# Tuning a nanobody against a DUF4440 domain protein

The starting design is a nanobody set against a DUF4440 domain-containing protein from Pseudomonadota. Every structure and binding effect described here is a computed prediction, with nothing measured.

Target sequence: MLKNKIAYSALLIATFFISFNAHSEEARIENAEERQVMSLINKMTSSLQRGDIEKVMSTYEEGAIVMFEPGMALADREVSAQIFQEMAALKPEVTYSGHEVFIAGNIAMHISPWSMKGKTPDGQEVKQSGLSVAILRRQKDGDWKMIIDNPYASRLEN

Starting nanobody: QVQLQESGGGLVQAGGSLRLSCAASGQGLGILALGWFRQAPGKEREFVALINPYTGRTYYADSVQGRFTISRDNAETTVYLQMNSLKPEDTAVYYCAAGVFAFFDLPGLYKYWGQGTQVTVSS

Predicted starting complex, target first:
Amino acid sequence: MLKNKIAYSALLIATFFISFNAHSEEARIENAEERQVMSLINKMTSSLQRGDIEKVMSTYEEGAIVMFEPGMALADREVSAQIFQEMAALKPEVTYSGHEVFIAGNIAMHISPWSMKGKTPDGQEVKQSGLSVAILRRQKDGDWKMIIDNPYASRLEN
Amino acid sequence: QVQLQESGGGLVQAGGSLRLSCAASGQGLGILALGWFRQAPGKEREFVALINPYTGRTYYADSVQGRFTISRDNAETTVYLQMNSLKPEDTAVYYCAAGVFAFFDLPGLYKYWGQGTQVTVSS
């Protein structure tokens, strides 16, 4: 009788701890994946601000589509790198006013309103803003890379 | 390096037409947009027109919309500005320029400039 009560109590405690730990591990893994996606976006932005174009390009898959103007999809990696080099000459300062990350299997979507300040070589101020939607794919090594980068997602609102 | 050479400027009566040409040569042309700016006496250079090198989409300043047409040849090394219904206010030195198209209306983003061609529209 005492052995049965101890056995039931031990089983209930073990079952509760297993369920609690499994739930906490799933939430921790989701937060870690969201942080990985955010880290990739931040790597691209900080690399552009430093003028490190090799590191900018490393955040994209080889066949990634980048929109440098509303409605212009460019998949040419060499041309994209040259355009990023020209953009870096503006000494851009990019600010994100929020982030949403959605993950489905090996695909992620990052949504963020952004603003940018920069200066032309002759001293003219540049200001721009928009809504960024980036699509990312998980790589074999567990890192993320962008496959579609659209900083003009709000263009169809009017 | 990129070299730009304008031609086709001149004197024309109000209501008339002119066609400007810009011949481009050199290395790195494939990533640069080609377009037109103008500068009237005592004023800053202002954007006139641009053609996107990848989509062929054209962009115009409000002051020339519907009157000016930008185009380019099949080799994409010469850009044209057809200027119709010219007004005295169109009098300026017209410059061909090459630069980053993402912020196309800012003169400071254009690395390469032609020498300019004078357009004078008499009343």
């Amino acid at each position: 009788m005492l052995k049965n009560k101890i056995a039931y109590s031990a089983l209930l405690i073990a079952t509760f701890f297993i369920s609690f730990n499994a739930h906490s591990e799933e939430a921790r893994i989701e937060n870690a994946e969201e942080r990985q996606v955010m880290s990739l976006i931040n790597k691209m932005t900080s690399s552009l601000q430093r003028g490190d174009i090799e590191k900018v390009m490393s955040t994209y898959e080889e066949g990634a589509i980048v929109m440098f103007e509303p409605g212009m999809a460019l998949a040419d990696r060499e041309v994209s790198a040259q355009i990023f080099q020209e953009m870096a000459a503006l000494k851009p300062e990019v600010t994100y006013s929020g982030h949403e990350v959605f993950i489905a299997g090996n695909i992620a979507m990052h949504i963020s309103p952004w603003s940018m300040k920069g200066k032309t070589p002759d001293g003219q101020e540049v200001k721009q803003s928009g809504l960024s939607v980036a699509i990312l794919r998980r790589q074999k090594d567990g890192d993320w890379k962008m496959i579609i980068d659209n900083p003009y997602a709000s263009r169809l609102e009017n | 390096q990129v070299q730009l050479q304008e031609s086709g400027g001149g004197l024309v009566q109000a209501g008339g037409s002119l066609r400007l040409s810009c011949a481009a040569s050199g290395q790195g042309l494939g990533i640069l947009a080609l377009g037109w700016f103008r500068q009237a006496p005592g004023k800053e250079r202002e954007f006139v027109a641009l053609i996107n090198p990848y989509t062929g989409r054209t962009y115009y300043a409000d002051s020339v919309q519907g009157r000016f047409t930008i185009s380019r040849d099949n080799a994409e090394t010469t850009v044209y500005l057809q200027m119709n219904s010219l007004k005295p206010e169109d009098t300026a030195v017209y410059y061909c320029a090459a630069g980053v198209f993402a912020f196309f209306d800012l003169p400071g983003l254009y690395k390469y400039w032609g020498q300019g061609t004078q357009v004078t529209v008499s009343s």

Numbering runs sequentially along each chain, without an antibody scheme. CDR1 meets a target helix through Ile31, while CDR2 lies against the target's Met72 and Leu74 and hydrogen-bonds to its Glu69. CDR3 spreads hydrophobic side chains across the helix and neighboring strands, and its Lys111 forms a salt bridge with the target's Glu86. Each design makes replacements in the parent, the best nanobody so far.

1. Gly30 to Ser and Tyr54 to Lys. Gly30 in CDR1 has no regular partner, while Tyr54 in CDR2 rests on the target's Met72 and Leu74. The pair is predicted to be tolerated, with no real gain, and the parent stays. Lys54 keeps only Met72, Ser30 reaches the target's Val79 and Gln82, and the pose shifts, so gains may offset losses.

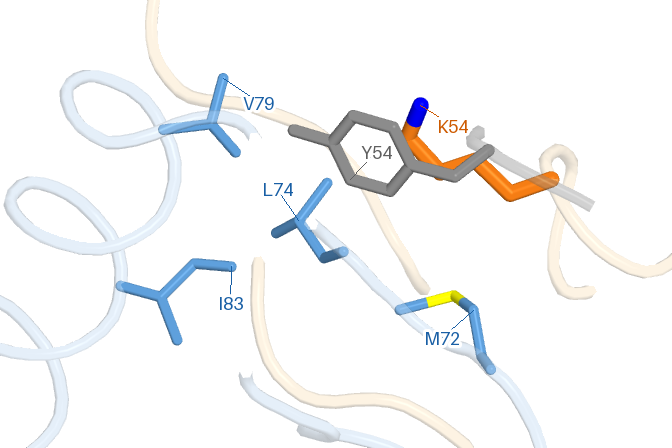
Tyr54 to Lys beside Met72, Leu74, Val79 and Ile83, with the old side chain gray, the new one orange and target residues blue. Throughout, dashed lines are the polar contacts of just the one model drawn; the text follows the consensus of the predictions, so the two can differ.

2. Leu106 to Phe and Leu109 to Ile. In CDR3, Leu106 touches the target's Val126, and Leu109 its Leu90 and Thr120. The modelled interaction gets weaker. Phe106 only grazes Gln124 and Glu125, and Ile109 loses Leu90. Both remain hydrophobic, so shape is the likely problem.

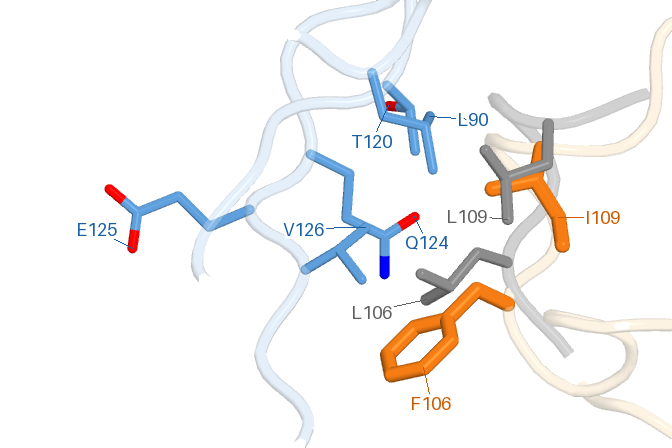
Leu106 to Phe and Leu109 to Ile near the target's Leu90, Thr120, Gln124 and Val126.

3. Gly108 to Arg. The backbone of this CDR3 glycine hydrogen-bonds to the target's Gln124. The replacement is predicted to be severely damaging, and the nanobody can no longer be placed reliably. The loop may need a backbone shape that glycine adopts easily, or may lack room for a long side chain.

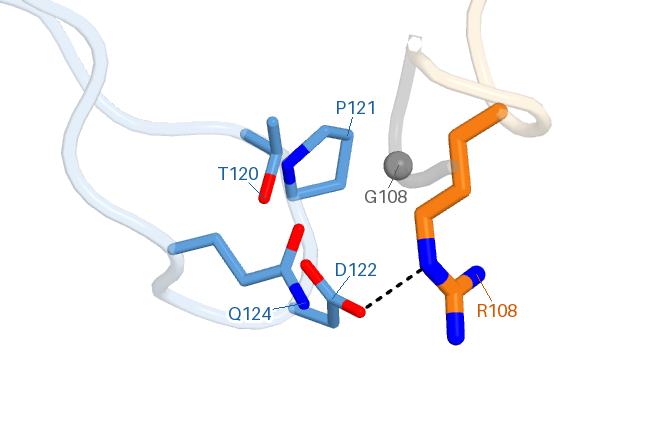
Gly108 to Arg beside the target's Thr120, Pro121, Asp122 and Gln124.

4. Ile31 to Leu and Phe103 to Leu. Ile31 touches the target's Val79 and Gln82, while Phe103 in CDR3 spans its Leu90, Met116, Val126 and Gln128. The result is inferior by the score. Leu31 retains only Val79 and Leu103 only Gln128. Leucine probably covers less than the ring did, though either replacement could be responsible.

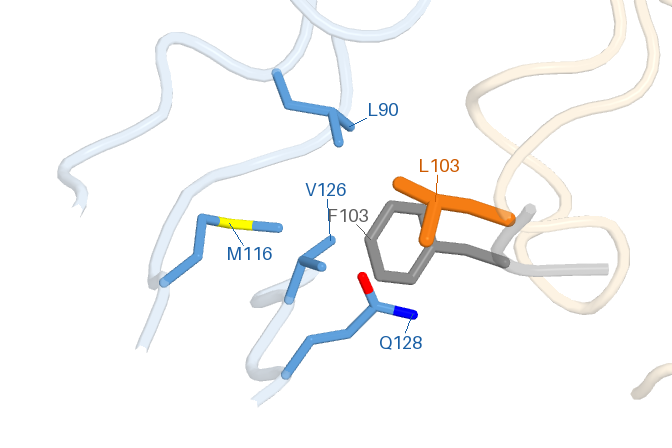
Phe103 to Leu with the target's Leu90, Met116, Val126 and Gln128.

5. Gly108 to Glu and Lys111 to Arg. These CDR3 residues supply the backbone bond to the target's Gln124 and the salt bridge to its Glu86. The combination is computed to be strongly unfavorable and yields no trustworthy pose. Arginine preserves the charge at 111, so design 3 makes the lost glycine the likelier cause.

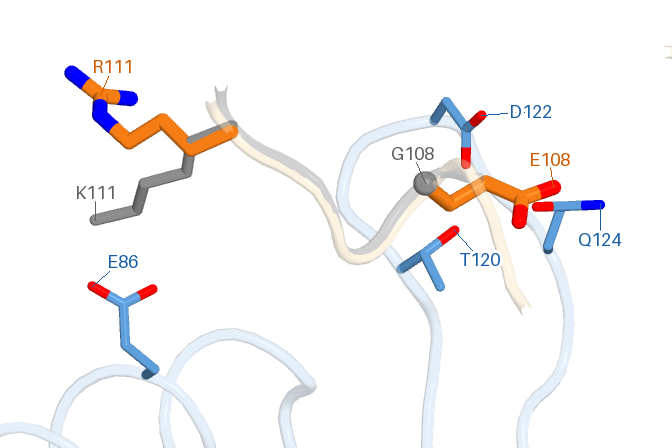
Gly108 to Glu and Lys111 to Arg, laid onto the parent's pose near the target's Glu86 and Gln124.

6. Leu109 to Ile. The leucine lies against the target's Leu90 and Thr120. The modelled interaction is essentially unchanged, and the parent stays. Ile109 keeps Leu90, which apparently suffices. The decline in design 2 therefore points to Phe106, alone or in combination with Ile109.

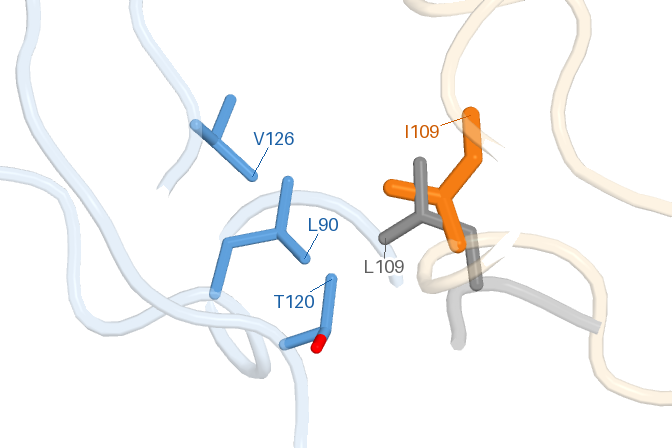
Leu109 to Ile with the target's Leu90, Thr120 and Val126.

7. Leu32 to Phe and Ala102 to Ser. Leu32 in CDR1 has no consistent target contact, and Ala102 in CDR3 just brushes the target's Phe68, Met87 and Gln128. The pair is predicted to be advantageous and becomes the parent. The backbone of Ser102 hydrogen-bonds to the target's Glu69, and the nanobody's Ile31 gains the target's Ile83, while Phe32 has no steady partner. The new bond may help, but neither replacement is tested alone.

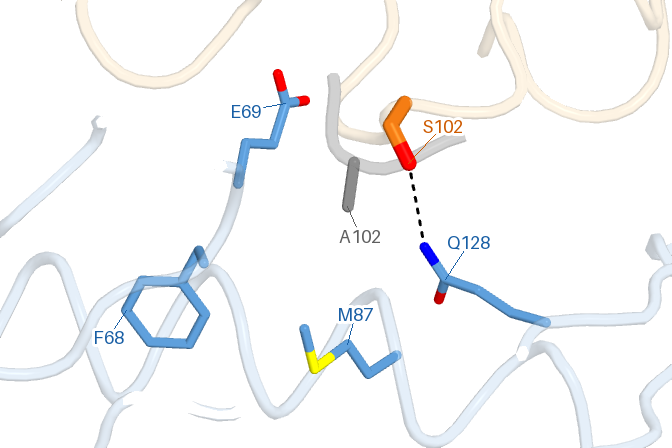
Ala102 to Ser among the target's Phe68, Glu69, Met87 and Gln128.

8. Asn52 to Ser and Tyr54 to Phe. In CDR2, Asn52 hydrogen-bonds to the target's Glu69, and Tyr54 covers its Met72 and Leu74. This design is level with the parent by the score and is not kept. Ser52 preserves the bond, and Phe54 trades Leu74 for Val79 and Ile83. The nanobody's Thr55 and Arg57 also engage Glu69, yet the added bonds bring no evident benefit.

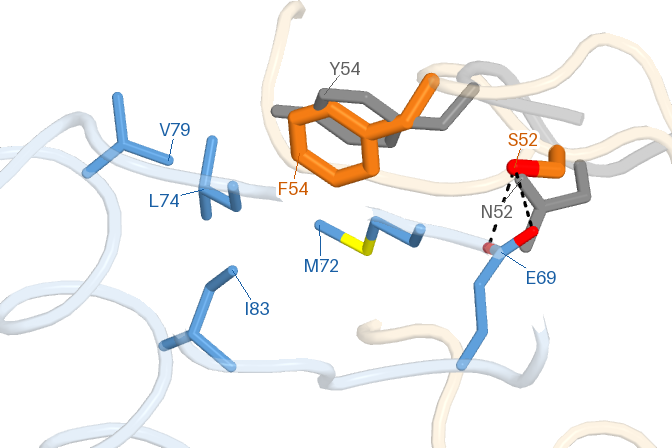
Asn52 to Ser and Tyr54 to Phe near the target's Glu69, Met72, Leu74, Val79 and Ile83.

9. Phe101 to Ser and Phe103 to Thr. In this parent's CDR3, Phe101 lightly contacts the target's Glu69 and Ile83, and Phe103 rests on its Met116 and Gln128. The modelled interaction gets much weaker, with no dependable pose. Small polar side chains probably cannot supply the hydrophobic bulk of the two rings.

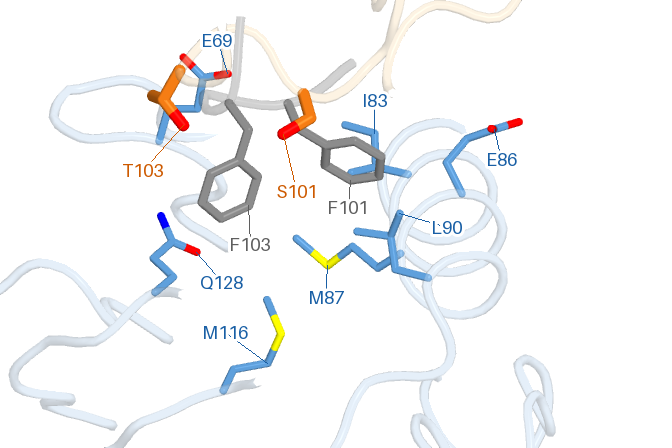
Phe101 to Ser and Phe103 to Thr, laid onto the parent's pose near the target's Ile83, Met87, Leu90 and Met116.

10. Phe101 to Asn and Leu106 to Asn. Both make light contacts, Phe101 with the target's Glu69 and Ile83, and Leu106 with its Gln124, Glu125 and Val126. The pair is computed to be highly unfavorable, and the nanobody's placement becomes uncertain. Such faint contacts hardly explain the drop, so these hydrophobic residues may also support the shape of CDR3.

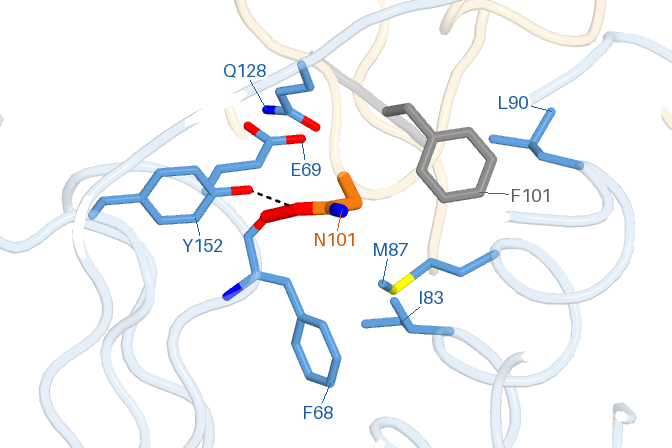
Phe101 to Asn near the target's Phe68, Glu69, Ile83, Met87 and Leu90.

11. Pro53 to Leu. This CDR2 proline makes no lasting contact with the target. The design is superior by the score and becomes the parent. Leu53 makes none either, but the nanobody's Leu29 now meets the target's Glu78, Val79 and Gln82, while its Ile31 and Leu109 lose the target's Ile83 and Val126, respectively. The effect looks indirect, perhaps because removing the rigid proline lets neighboring loops resettle.

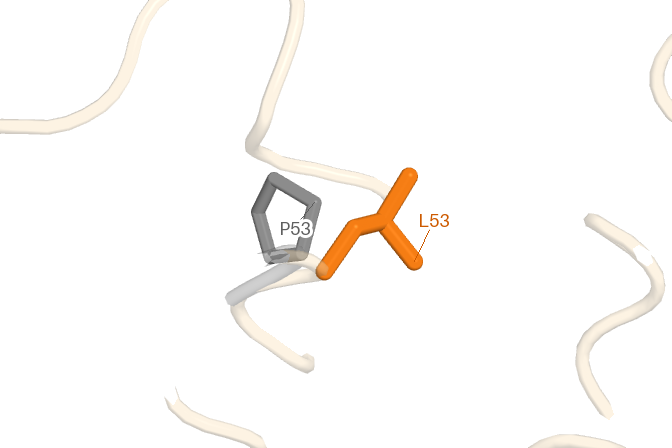
Pro53 to Leu, with no target residue close enough to draw.

12. Tyr59 to Ile and Phe104 to Glu. Tyr59 in CDR2 skims the target's Glu69, and Phe104 in CDR3 has no regular partner. The pair is computed to be favorable and is carried forward as the parent. Neither new residue holds a target contact, and the nanobody's Arg57 loses its bond to the backbone of the target's Pro70. The contacts do not explain the gain.

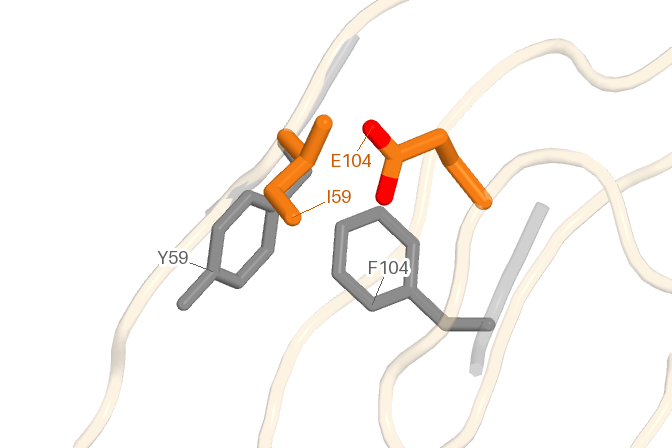
Tyr59 to Ile and Phe104 to Glu, with the old binder laid onto the new pose and no target residue close enough to draw.

13. Phe32 to Trp and Phe101 to Leu. By now Phe32 sits against the target's Met72, Leu74, Val79 and Ile83, and Phe101 against its Glu86, Met87 and Leu90. The change is predicted to be very damaging. Trp32 keeps the same partners, whereas Leu101 retains only Met87. That suggests hydrophobicity alone is insufficient at 101, although crowding by tryptophan could contribute.

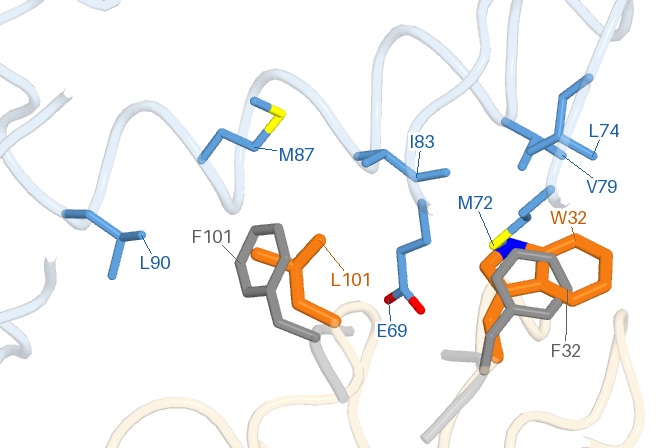
Phe32 to Trp and Phe101 to Leu with the target's Met72, Leu74, Val79, Ile83, Met87 and Leu90.

14. Pro107 to Asn and Leu109 to Val. Pro107 in CDR3 grazes the target's Gln124, and Leu109 contacts its Leu90 and Thr120. The design is far inferior by the score and has no reliable pose. Losing proline may loosen the loop, and valine may be too short to fill a space where isoleucine was tolerated.

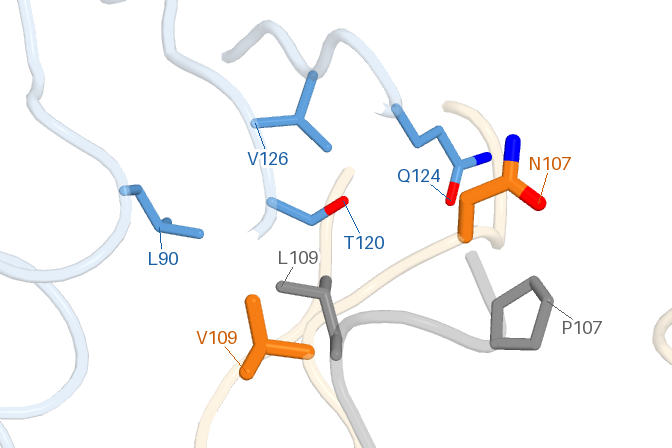
Pro107 to Asn and Leu109 to Val near the target's Leu90, Thr120, Gln124 and Val126.

15. Leu106 to Ile. The leucine now leans on the target's Gln124. The replacement is predicted to be tolerated but no better, so the parent stays. Ile106 touches both Gln124 and Val126, and the nanobody's Phe101 and Leu109 gain the target's Ile83 and Val126, respectively. An aliphatic side chain of this size seems to fit with either branching pattern.

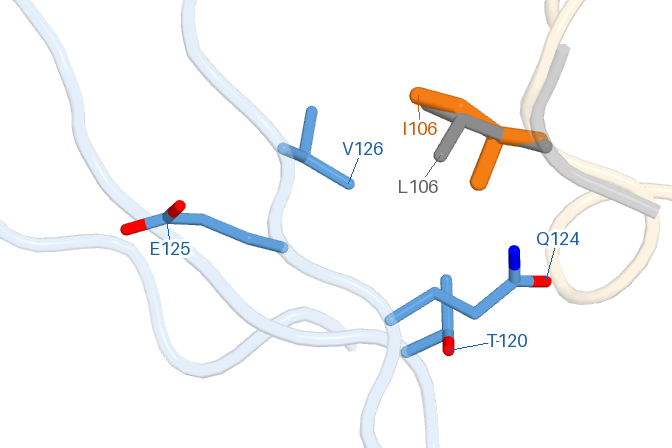
Leu106 to Ile beside the target's Thr120, Gln124, Glu125 and Val126.

16. Val100 to Arg and Phe101 to Val. Val100 in CDR3 contacts the target's Ile83 and Glu86, and Phe101 its Glu86, Met87 and Leu90. The modelled interaction gets far weaker. Arg100 adds a hydrogen bond to Gln82 and a salt bridge to Glu86, but Val101 touches Glu69 and Ile83 instead of the ring's partners, and the nanobody's Phe32 loses Ile83. The polar gains probably cannot make up for the missing ring.

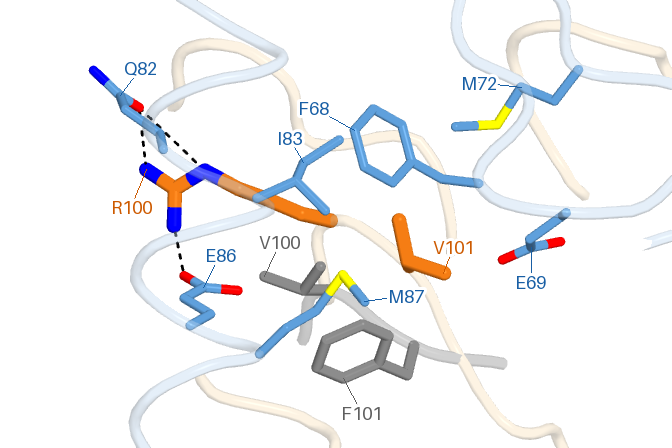
Val100 to Arg and Phe101 to Val near the target's Glu69, Gln82, Ile83, Glu86 and Met87.

The best overall is design 12, far superior to the start by the score and with a confidently predicted interface. It carries Leu32 to Phe, Pro53 to Leu, Tyr59 to Ile, Ala102 to Ser and Phe104 to Glu.

Final nanobody: QVQLQESGGGLVQAGGSLRLSCAASGQGLGIFALGWFRQAPGKEREFVALINLYTGRTIYADSVQGRFTISRDNAETTVYLQMNSLKPEDTAVYYCAAGVFSFEDLPGLYKYWGQGTQVTVSS

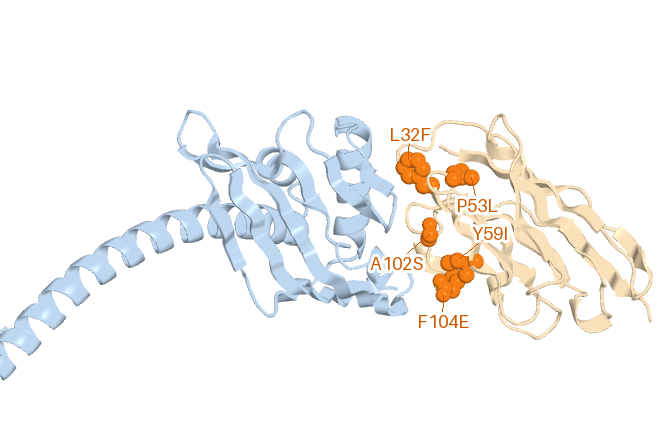
The final complex, with the target pale blue, the nanobody pale orange and side chains that differ from the start as orange spheres.

The predictions favor hydrophobic cover for the target's helix and adjoining strands. In the final model, the nanobody's Phe32 covers the target's Met72, Leu74, Val79 and Ile83, and its Phe101 covers Met87 and Leu90. Its Leu29, Tyr54, Val100 and Phe103 extend that surface, and leucine or isoleucine suits positions 106 and 109. For polar partners, the target's Glu69 takes hydrogen bonds from the nanobody's Asn52 and Ser102, and its Glu86 pairs with Lys111.

The predictions argue against replacing Gly108 with a long charged residue or shrinking Phe101 or Phe103, though the rings are only ever changed alongside another residue. Replacing Pro107 while shortening Leu109 also fares poorly. Extra contacts do not guarantee a predicted gain, and positions without direct contacts, such as 53, deserve attention too.